How does a binder grip a surface rich in methionine? Its flexible, greasy side chains offer few good hydrogen bonds, so recognition depends heavily on shape. That is the problem posed by this site on a bacterial SCP2 domain-containing protein, and the binder is a nanobody. All structures and binding effects here are computed, not measured, and may be mistaken.

Target sequence: MADTNTYFSTNLPQRFASDASFQSAVQNVYQFEIEGAGTWHIVPGEGVQEGAHSDPECVVSADKETFDAILDDSSLVMMKFMEGKIAASNMGLAMGLTNFLD

Starting nanobody: QVQLVESGGGSVQAGGSLRLSCAASGYTDNILGIAWFRQAPGKGDERVAVIYIDTGSTNYADSVKGRFTISQDNAKNTVYLQMNSLKPEDTALYYCASLSYDPSGKRQHNWGQGTQVTVSS

Computed backbone of the complex, before any changes:
Amino acid sequence: MADTNTYFSTNLPQRFASDASFQSAVQNVYQFEIEGAGTWHIVPGEGVQEGAHSDPECVVSADKETFDAILDDSSLVMMKFMEGKIAASNMGLAMGLTNFLD
Amino acid sequence: QVQLVESGGGSVQAGGSLRLSCAASGYTDNILGIAWFRQAPGKGDERVAVIYIDTGSTNYADSVKGRFTISQDNAKNTVYLQMNSLKPEDTALYYCASLSYDPSGKRQHNWGQGTQVTVSS
């Protein structure tokens, strides 16, 4: 049972610290605005920070229910985009979401 | 593999209509749904409408409700977007995307190259 808050506070920071191929795969500034959970951003080489970034390259937005579901099963990402339950400011960069969710 | 080709774009005056087509080819037996997205300069991508092929169920972005209609022709593996009462803010590159199962049963998605719609005042 995935939880958005735990993911950004614990799982993702631990992955940044321990997985060099993941570190090198993250090459853009992503911001996540999750209604019912919070806002986080990810900076290549620096990791996960709480709050908004001053110049994000891709802003991903969803409610907590949707994001929790995607964390449980990342194959749902495109379905949720098609349903309009998750949105991105740059769809080309949003394709990198699987690097964060796996 | 599914390939998607959009057509029907062009220029119209505000208040006019266009009908876009998204023709699917290749391994089309297990397409679950097709959606239209649009991208305007300086704006994020917007999901415009979706149709689920097996149920015919549809959903629309609030910005187009009452003006756009998504529909399907199952015999031709084609999905249409009827766009009425067009406004200049509808100007965008419109592209379709599919969600399907490949022959091994895994979820796959595909996109078209897009068709330009330009609405002048």

Numbering is sequential along each chain, not an antibody scheme. Every change is to the nanobody and is made on the incumbent, the best design so far.

## Design 1

What does Ser98Arg/Arg107Ile/His109Leu do to CDR3? Ser98 grazes target Met82, Arg107 hydrogen-bonds to target Ser75, and His109 rests against target Met78 and Met95.

Result: Predicted affinity is much lower. No reliable binding pose emerges, leaving no contacts to explain why.

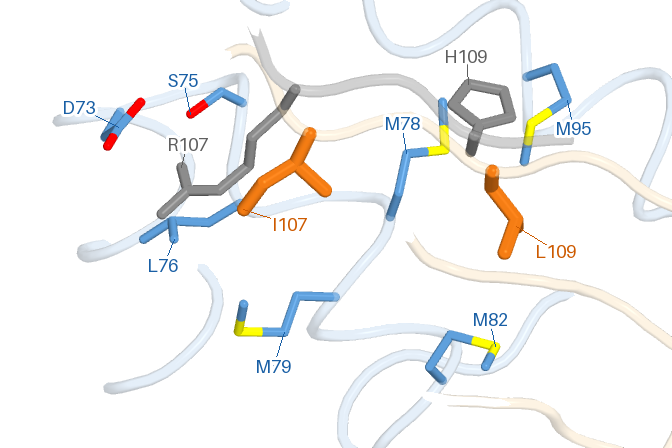
Arg107Ile and His109Leu near target Ser75, Met78 and Met95, with old side chains gray, new ones orange and target residues blue. Dashes in these pictures mark polar contacts in a single prediction; the text goes by what most predictions agree on, which may be fewer bonds.

## Design 2

How does Ile34Phe/Ala35Gly fare in CDR1? Ile34 only brushes target Met82, while Ala35 sits against it.

Result: The calculation strongly disfavors it and finds no convincing pose. Losing the alanine's methyl group or crowding the fold with phenylalanine could be responsible.

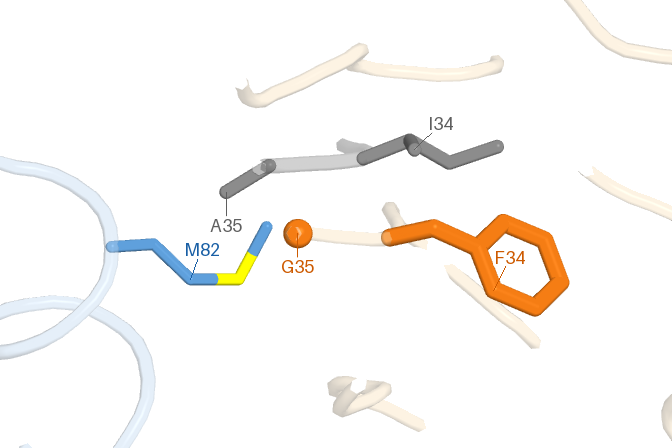
Ala35Gly and Ile34Phe beside target Met82.

## Design 3

What about Ile34Leu/Ala35Val/Tyr52Phe? The first two positions border target Met82, and Tyr52 in CDR2 lightly touches target Glu83.

Result: The modelled interface deteriorates. Val35 still meets Met82 and Phe52 reaches target Met79 and Met82, but framework Phe37 loses target Phe81 and Met82, and framework Arg47 loses its hydrogen bond to the Glu83 backbone. The new packing may displace the old.

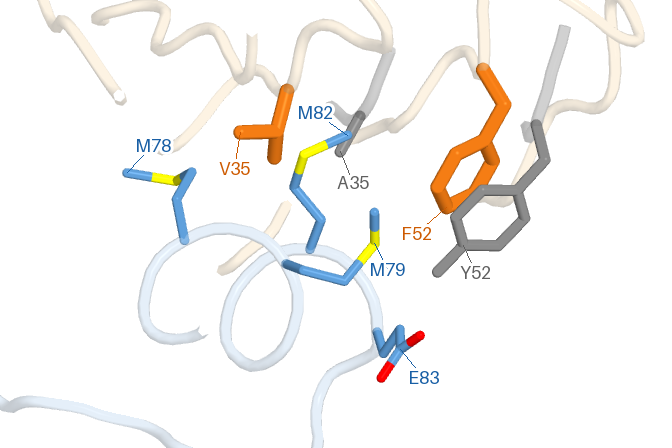
Tyr52Phe and Ala35Val near target Met79, Met82 and Glu83.

## Design 4

What follows from Gly33Ala/His109Leu? Gly33 in CDR1 skims target Met82, and His109 lies on target Met78 and Met95.

Result: Predicted affinity is higher, and this becomes the incumbent. Leu109 keeps both methionines and adds Met82, while Ala33 remains marginal. In the framework, Gln39 gains a hydrogen bond to the backbone of target Ser89, though Arg47 stops packing against Met82. Leucine plausibly suits this oily patch better than polar histidine, but neither change is tested alone.

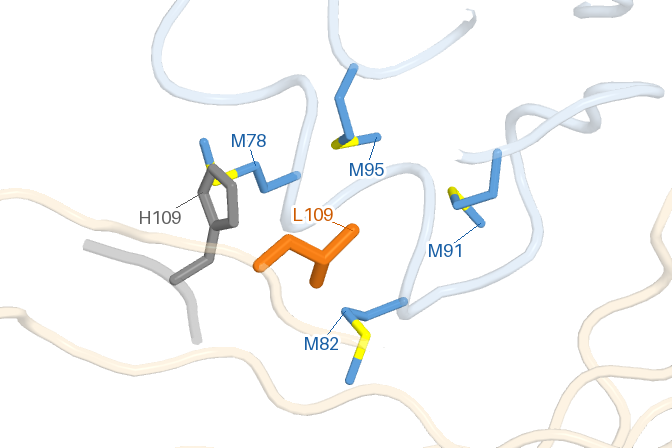
His109Leu among target Met78, Met82, Met91 and Met95.

## Design 5

Where does Val50Tyr/Arg107Tyr lead? Val50 in CDR2 now hardly touches target Met82, and Arg107 hydrogen-bonds to the backbone of target Ser75.

Result: The predicted effect is negative. Tyr50 meets target Met82 and Glu83, and Tyr107 meets target Met79, but Phe37 leaves Met82 and Gln39 loses its hydrogen bond. The rings may shift how the nanobody sits.

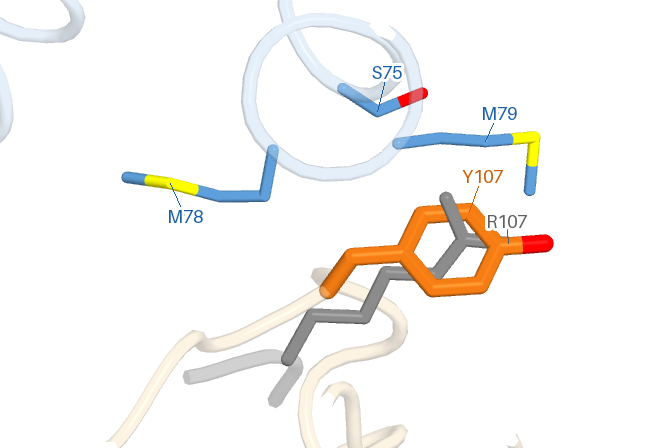
Arg107Tyr near target Ser75, Met78 and Met79.

## Design 6

How is Ala33Ile/Tyr52Phe/Leu99Phe received? Ala33 grazes target Met82, Tyr52 grazes target Met79 and Glu83, and Leu99 in CDR3 lies across target Met78, Met79 and Met82.

Result: A large predicted loss follows, with no dependable pose. Enlarging both 33 and 99 may overcrowd the space facing the target helix.

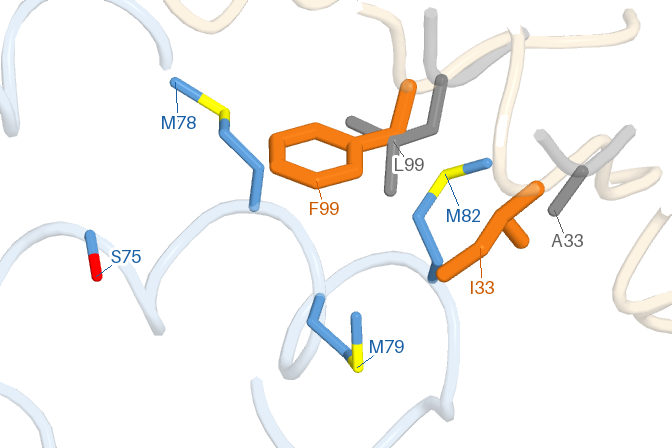
Leu99Phe and Ala33Ile near target Met78, Met79 and Met82.

## Design 7

What happens with Tyr52Lys/Ala97Asn? Tyr52 is at the edge of target Met79 and Glu83, and Ala97 in CDR3 just reaches target Met82.

Result: The modelled interface deteriorates sharply, even though Lys52 forms a salt bridge with Glu83. Asn97 presses on Met82, and Gln39 loses its hydrogen bond. An exposed charge pair may not repay the cost of placing a polar amide against methionine.

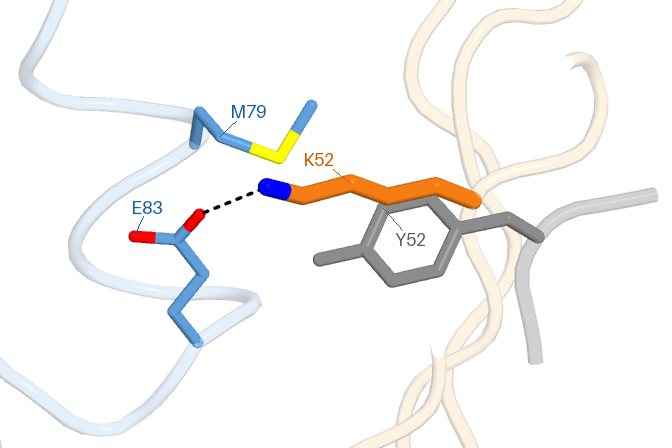
Tyr52Lys near target Met79 and Glu83.

## Design 8

What does Val50Leu/Ile53Arg/Ser98Arg bring? Val50 and Ser98 make only glancing contact with target Met82, and Ile53 in CDR2 has no lasting target contact.

Result: The calculation favors it, and all three changes carry forward. Leu50 settles against target Met82 and Glu83, and Tyr52 now hydrogen-bonds to Glu83. Neither arginine adds a contact, so leucine's longer reach is the likeliest explanation, though it is not isolated.

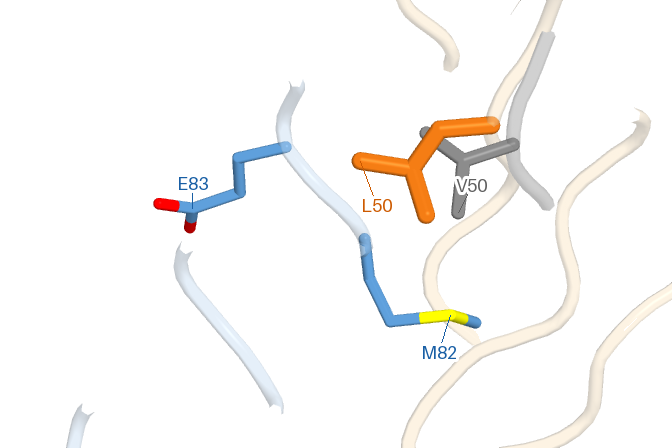
Val50Leu beside target Met82 and Glu83.

## Design 9

What comes of Leu99Ala/Arg107Ile? Leu99 covers target Met78, Met79 and Met82, while Arg107 still bonds to the backbone of target Ser75.

Result: A predicted gain makes this the incumbent. Ala99 keeps only Met82, and Ile107 trades the hydrogen bond for packing on Met78. The smaller residue may give isoleucine room to settle. All three changes from design 1 are now present, so their effect appears to depend on their surroundings.

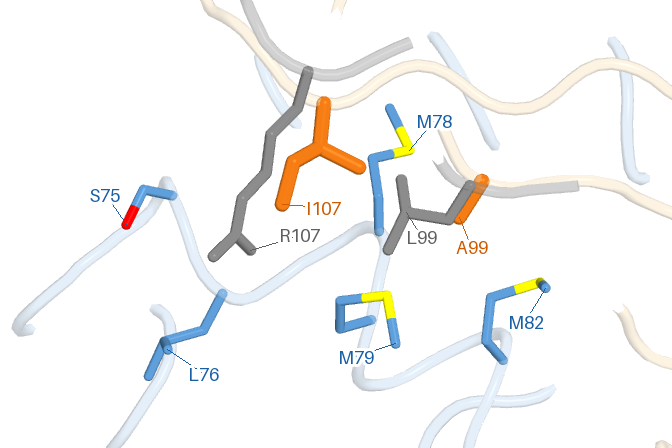
Leu99Ala and Arg107Ile near target Ser75, Met78, Met79 and Met82.

## Design 10

How does Ile107Gly/Leu109Trp compare? Ile107 leans on target Met78, and Leu109 on target Met78, Met82 and Met95.

Result: Predicted affinity is lower. Trp109 adds target Phe81 and Met91 but gives up Met82, and Gly107 scarcely reaches Met78. The broad ring apparently cannot replace two fitted aliphatic side chains.

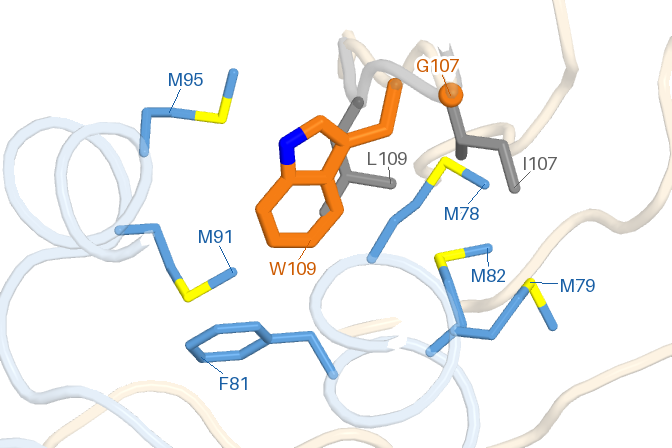
Leu109Trp and Ile107Gly near target Met78, Phe81, Met82, Met91 and Met95.

## Design 11

What is the effect of Tyr52Phe/Ala97Gly? Tyr52 hydrogen-bonds to target Glu83, and Ala97 brushes target Met82.

Result: The predicted effect is strongly negative. Phe52 rests on target Met79 but has no hydroxyl for Glu83, and Phe37 swaps target Met91 for Phe81. The missing bond probably matters, although glycine may also loosen the base of CDR3.

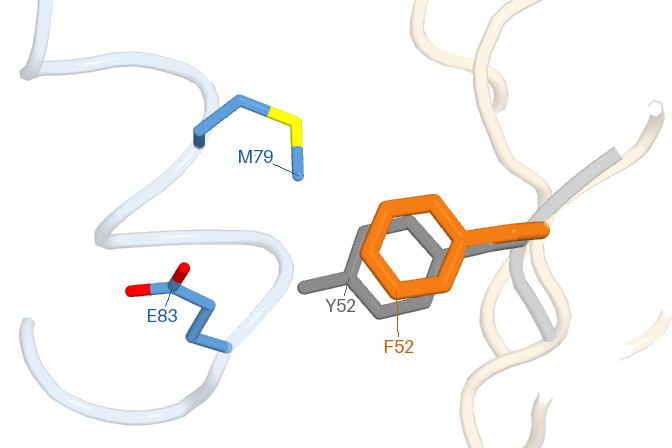
Tyr52Phe near target Met79 and Glu83.

## Design 12

And Tyr52Leu/Leu109Val? Tyr52 holds target Glu83, while Leu109 spans target Met78, Met82 and Met95.

Result: This pair is heavily disfavored by the calculation, and no pose is trustworthy. Leucine cannot make the hydrogen bond and valine has less reach, so two anchors may weaken together.

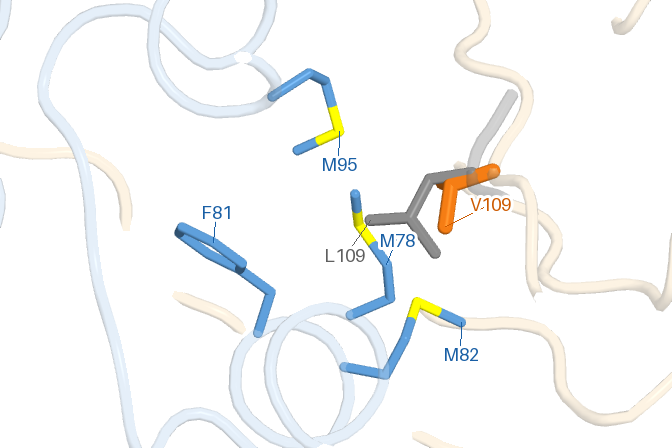
Leu109Val near target Met78, Met82 and Met95.

## Design 13

What does Ala33Trp/Arg98Met do? Both original residues skirt target Met82, and Ala33 also skirts target Met79.

Result: Predicted affinity is far lower, with no credible pose. As with isoleucine earlier, position 33 may lack room for a big side chain.

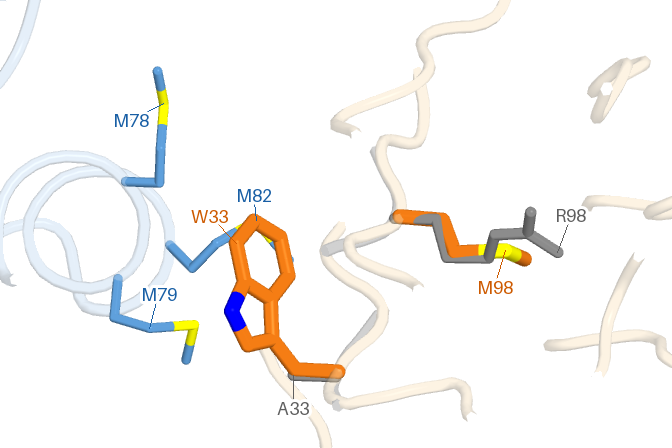
Ala33Trp and Arg98Met near target Met78, Met79 and Met82.

## Design 14

How does Ile34Leu/Leu50Val/Leu109Lys turn out? Ile34 grazes target Met82, Leu50 lies against target Met82 and Glu83, and Leu109 contacts target Met78, Met82 and Met95.

Result: The modelled interface deteriorates badly. Leu34 and Lys109 make no stable target contact, Val50 keeps only Met82, and Tyr52 loses its bond to Glu83. A charged amine is probably unwelcome among the methionines.

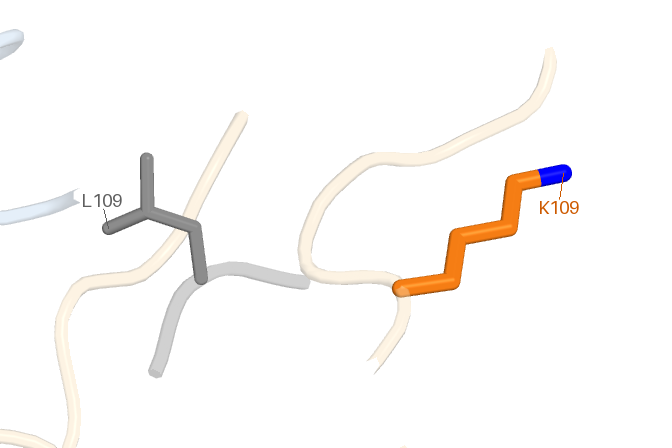
Leu109Lys, with the old binder laid onto the new pose and no target residue close enough to draw.

## Design 15

What about Leu50Tyr/Ala97Ile? Leu50 bridges target Met82 and Glu83, and Ala97 is barely in reach of Met82.

Result: The predicted loss is large. Ile97 gains packing on target Met82 and Met91, but Tyr50 retains only Glu83, and Arg47 stops packing on that glutamate. Extra bulk around Met82 may disturb the fit.

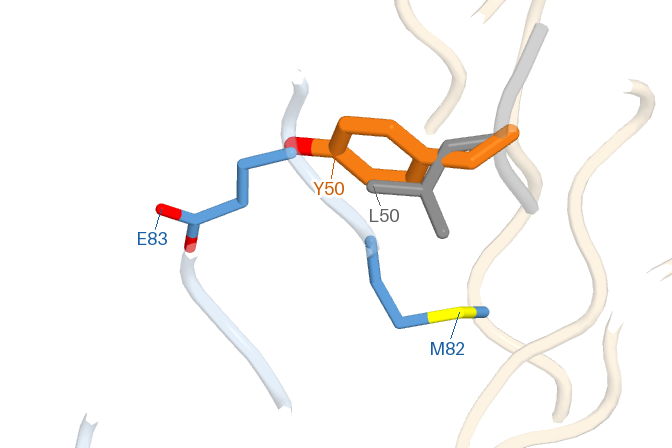
Leu50Tyr beside target Met82 and Glu83.

## Design 16

What follows from Ala33Ile/Ala35Ile? Ala33 lightly touches target Met79 and Met82, and Ala35 sits directly against Met82.

Result: The calculation strongly disfavors the pair and yields no reliable pose. Two branched side chains could fill space that Met82 needs.

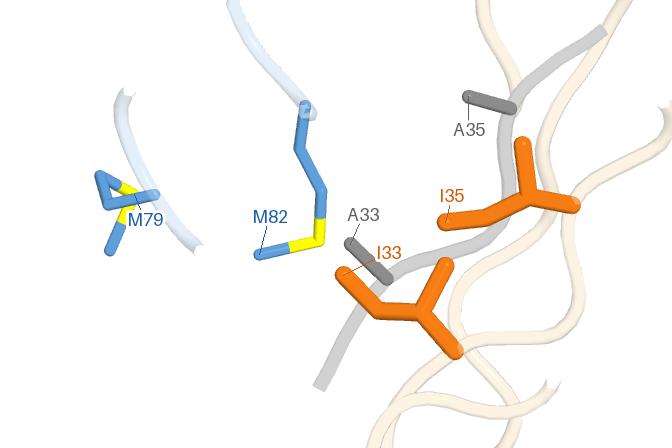
Ala33Ile and Ala35Ile near target Met79 and Met82.

## Design 17

Where does Leu32Met/Arg98Ser lead? Leu32 in CDR1 brushes target Met79, and Arg98 brushes target Met82.

Result: Predicted affinity is essentially unchanged, and the incumbent stays. The nanobody's Met32 now packs against Met79, while Ser98 remains peripheral. Unless the effects cancel, neither that contact nor the arginine matters much.

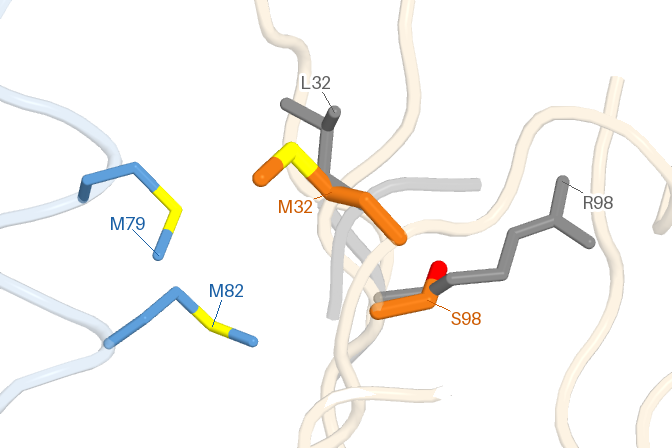
Leu32Met and Arg98Ser near target Met79 and Met82.

## Design 18

How does Arg98Phe/Leu109Val fare? Arg98 hardly meets target Met82, whereas Leu109 nestles among target Met78, Met82 and Met95.

Result: Predicted affinity is much lower. Phe98 adds no contact, Val109 loses Met95, and Ile107 leaves Met78. Framework Asp45 also loses its backbone hydrogen bond with target Ala88. Valine may be too short to span the patch.

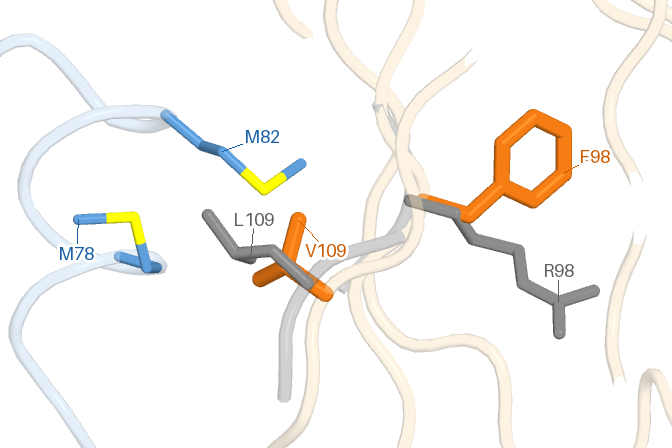
Leu109Val and Arg98Phe near target Met78 and Met82, with the old binder laid onto the new pose.

## What does this target want?

The best overall is design 9, which carries Gly33Ala/Val50Leu/Ile53Arg/Ser98Arg/Leu99Ala/Arg107Ile/His109Leu. Its predicted affinity is far higher than that of the starting nanobody, and its interface is modelled with confidence.

Final nanobody: QVQLVESGGGSVQAGGSLRLSCAASGYTDNILAIAWFRQAPGKGDERVALIYRDTGSTNYADSVKGRFTISQDNAKNTVYLQMNSLKPEDTALYYCARASYDPSGKIQLNWGQGTQVTVSS

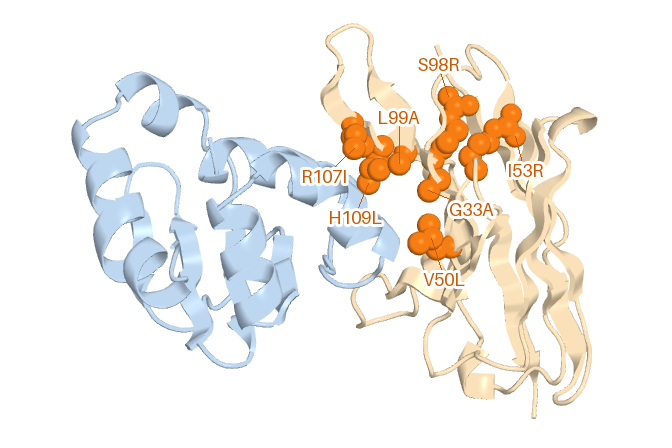
The whole final complex, target pale blue and nanobody pale orange, with side chains that differ from the start as orange spheres.

Because changes always come in groups, preferences at single positions are inferences. The predictions favor a close nonpolar enclosure for target Met82, formed by the nanobody's Ala35, Phe37, Leu50, Ala99 and Leu109 together with Arg47. Medium aliphatic side chains suit the neighboring methionines: Ile107 covers target Met78, and Leu109 spans Met78 to Met95. Framework Trp111 lies over target Met91, Gly92 and Met95.

At the polar rim, the predictions favor keeping the nanobody's Tyr52 and Arg47 for hydrogen bonds to target Glu83, along with the backbone bond between Asp45 and target Ala88. They favor alanine at nanobody positions 33, 35, 97 and 99. They disfavor designs that add bulk there, put tyrosine at 50, replace Tyr52, or make 109 shorter, charged or much larger. Extra contacts alone do not bring a predicted gain, and they often come at the cost of existing ones.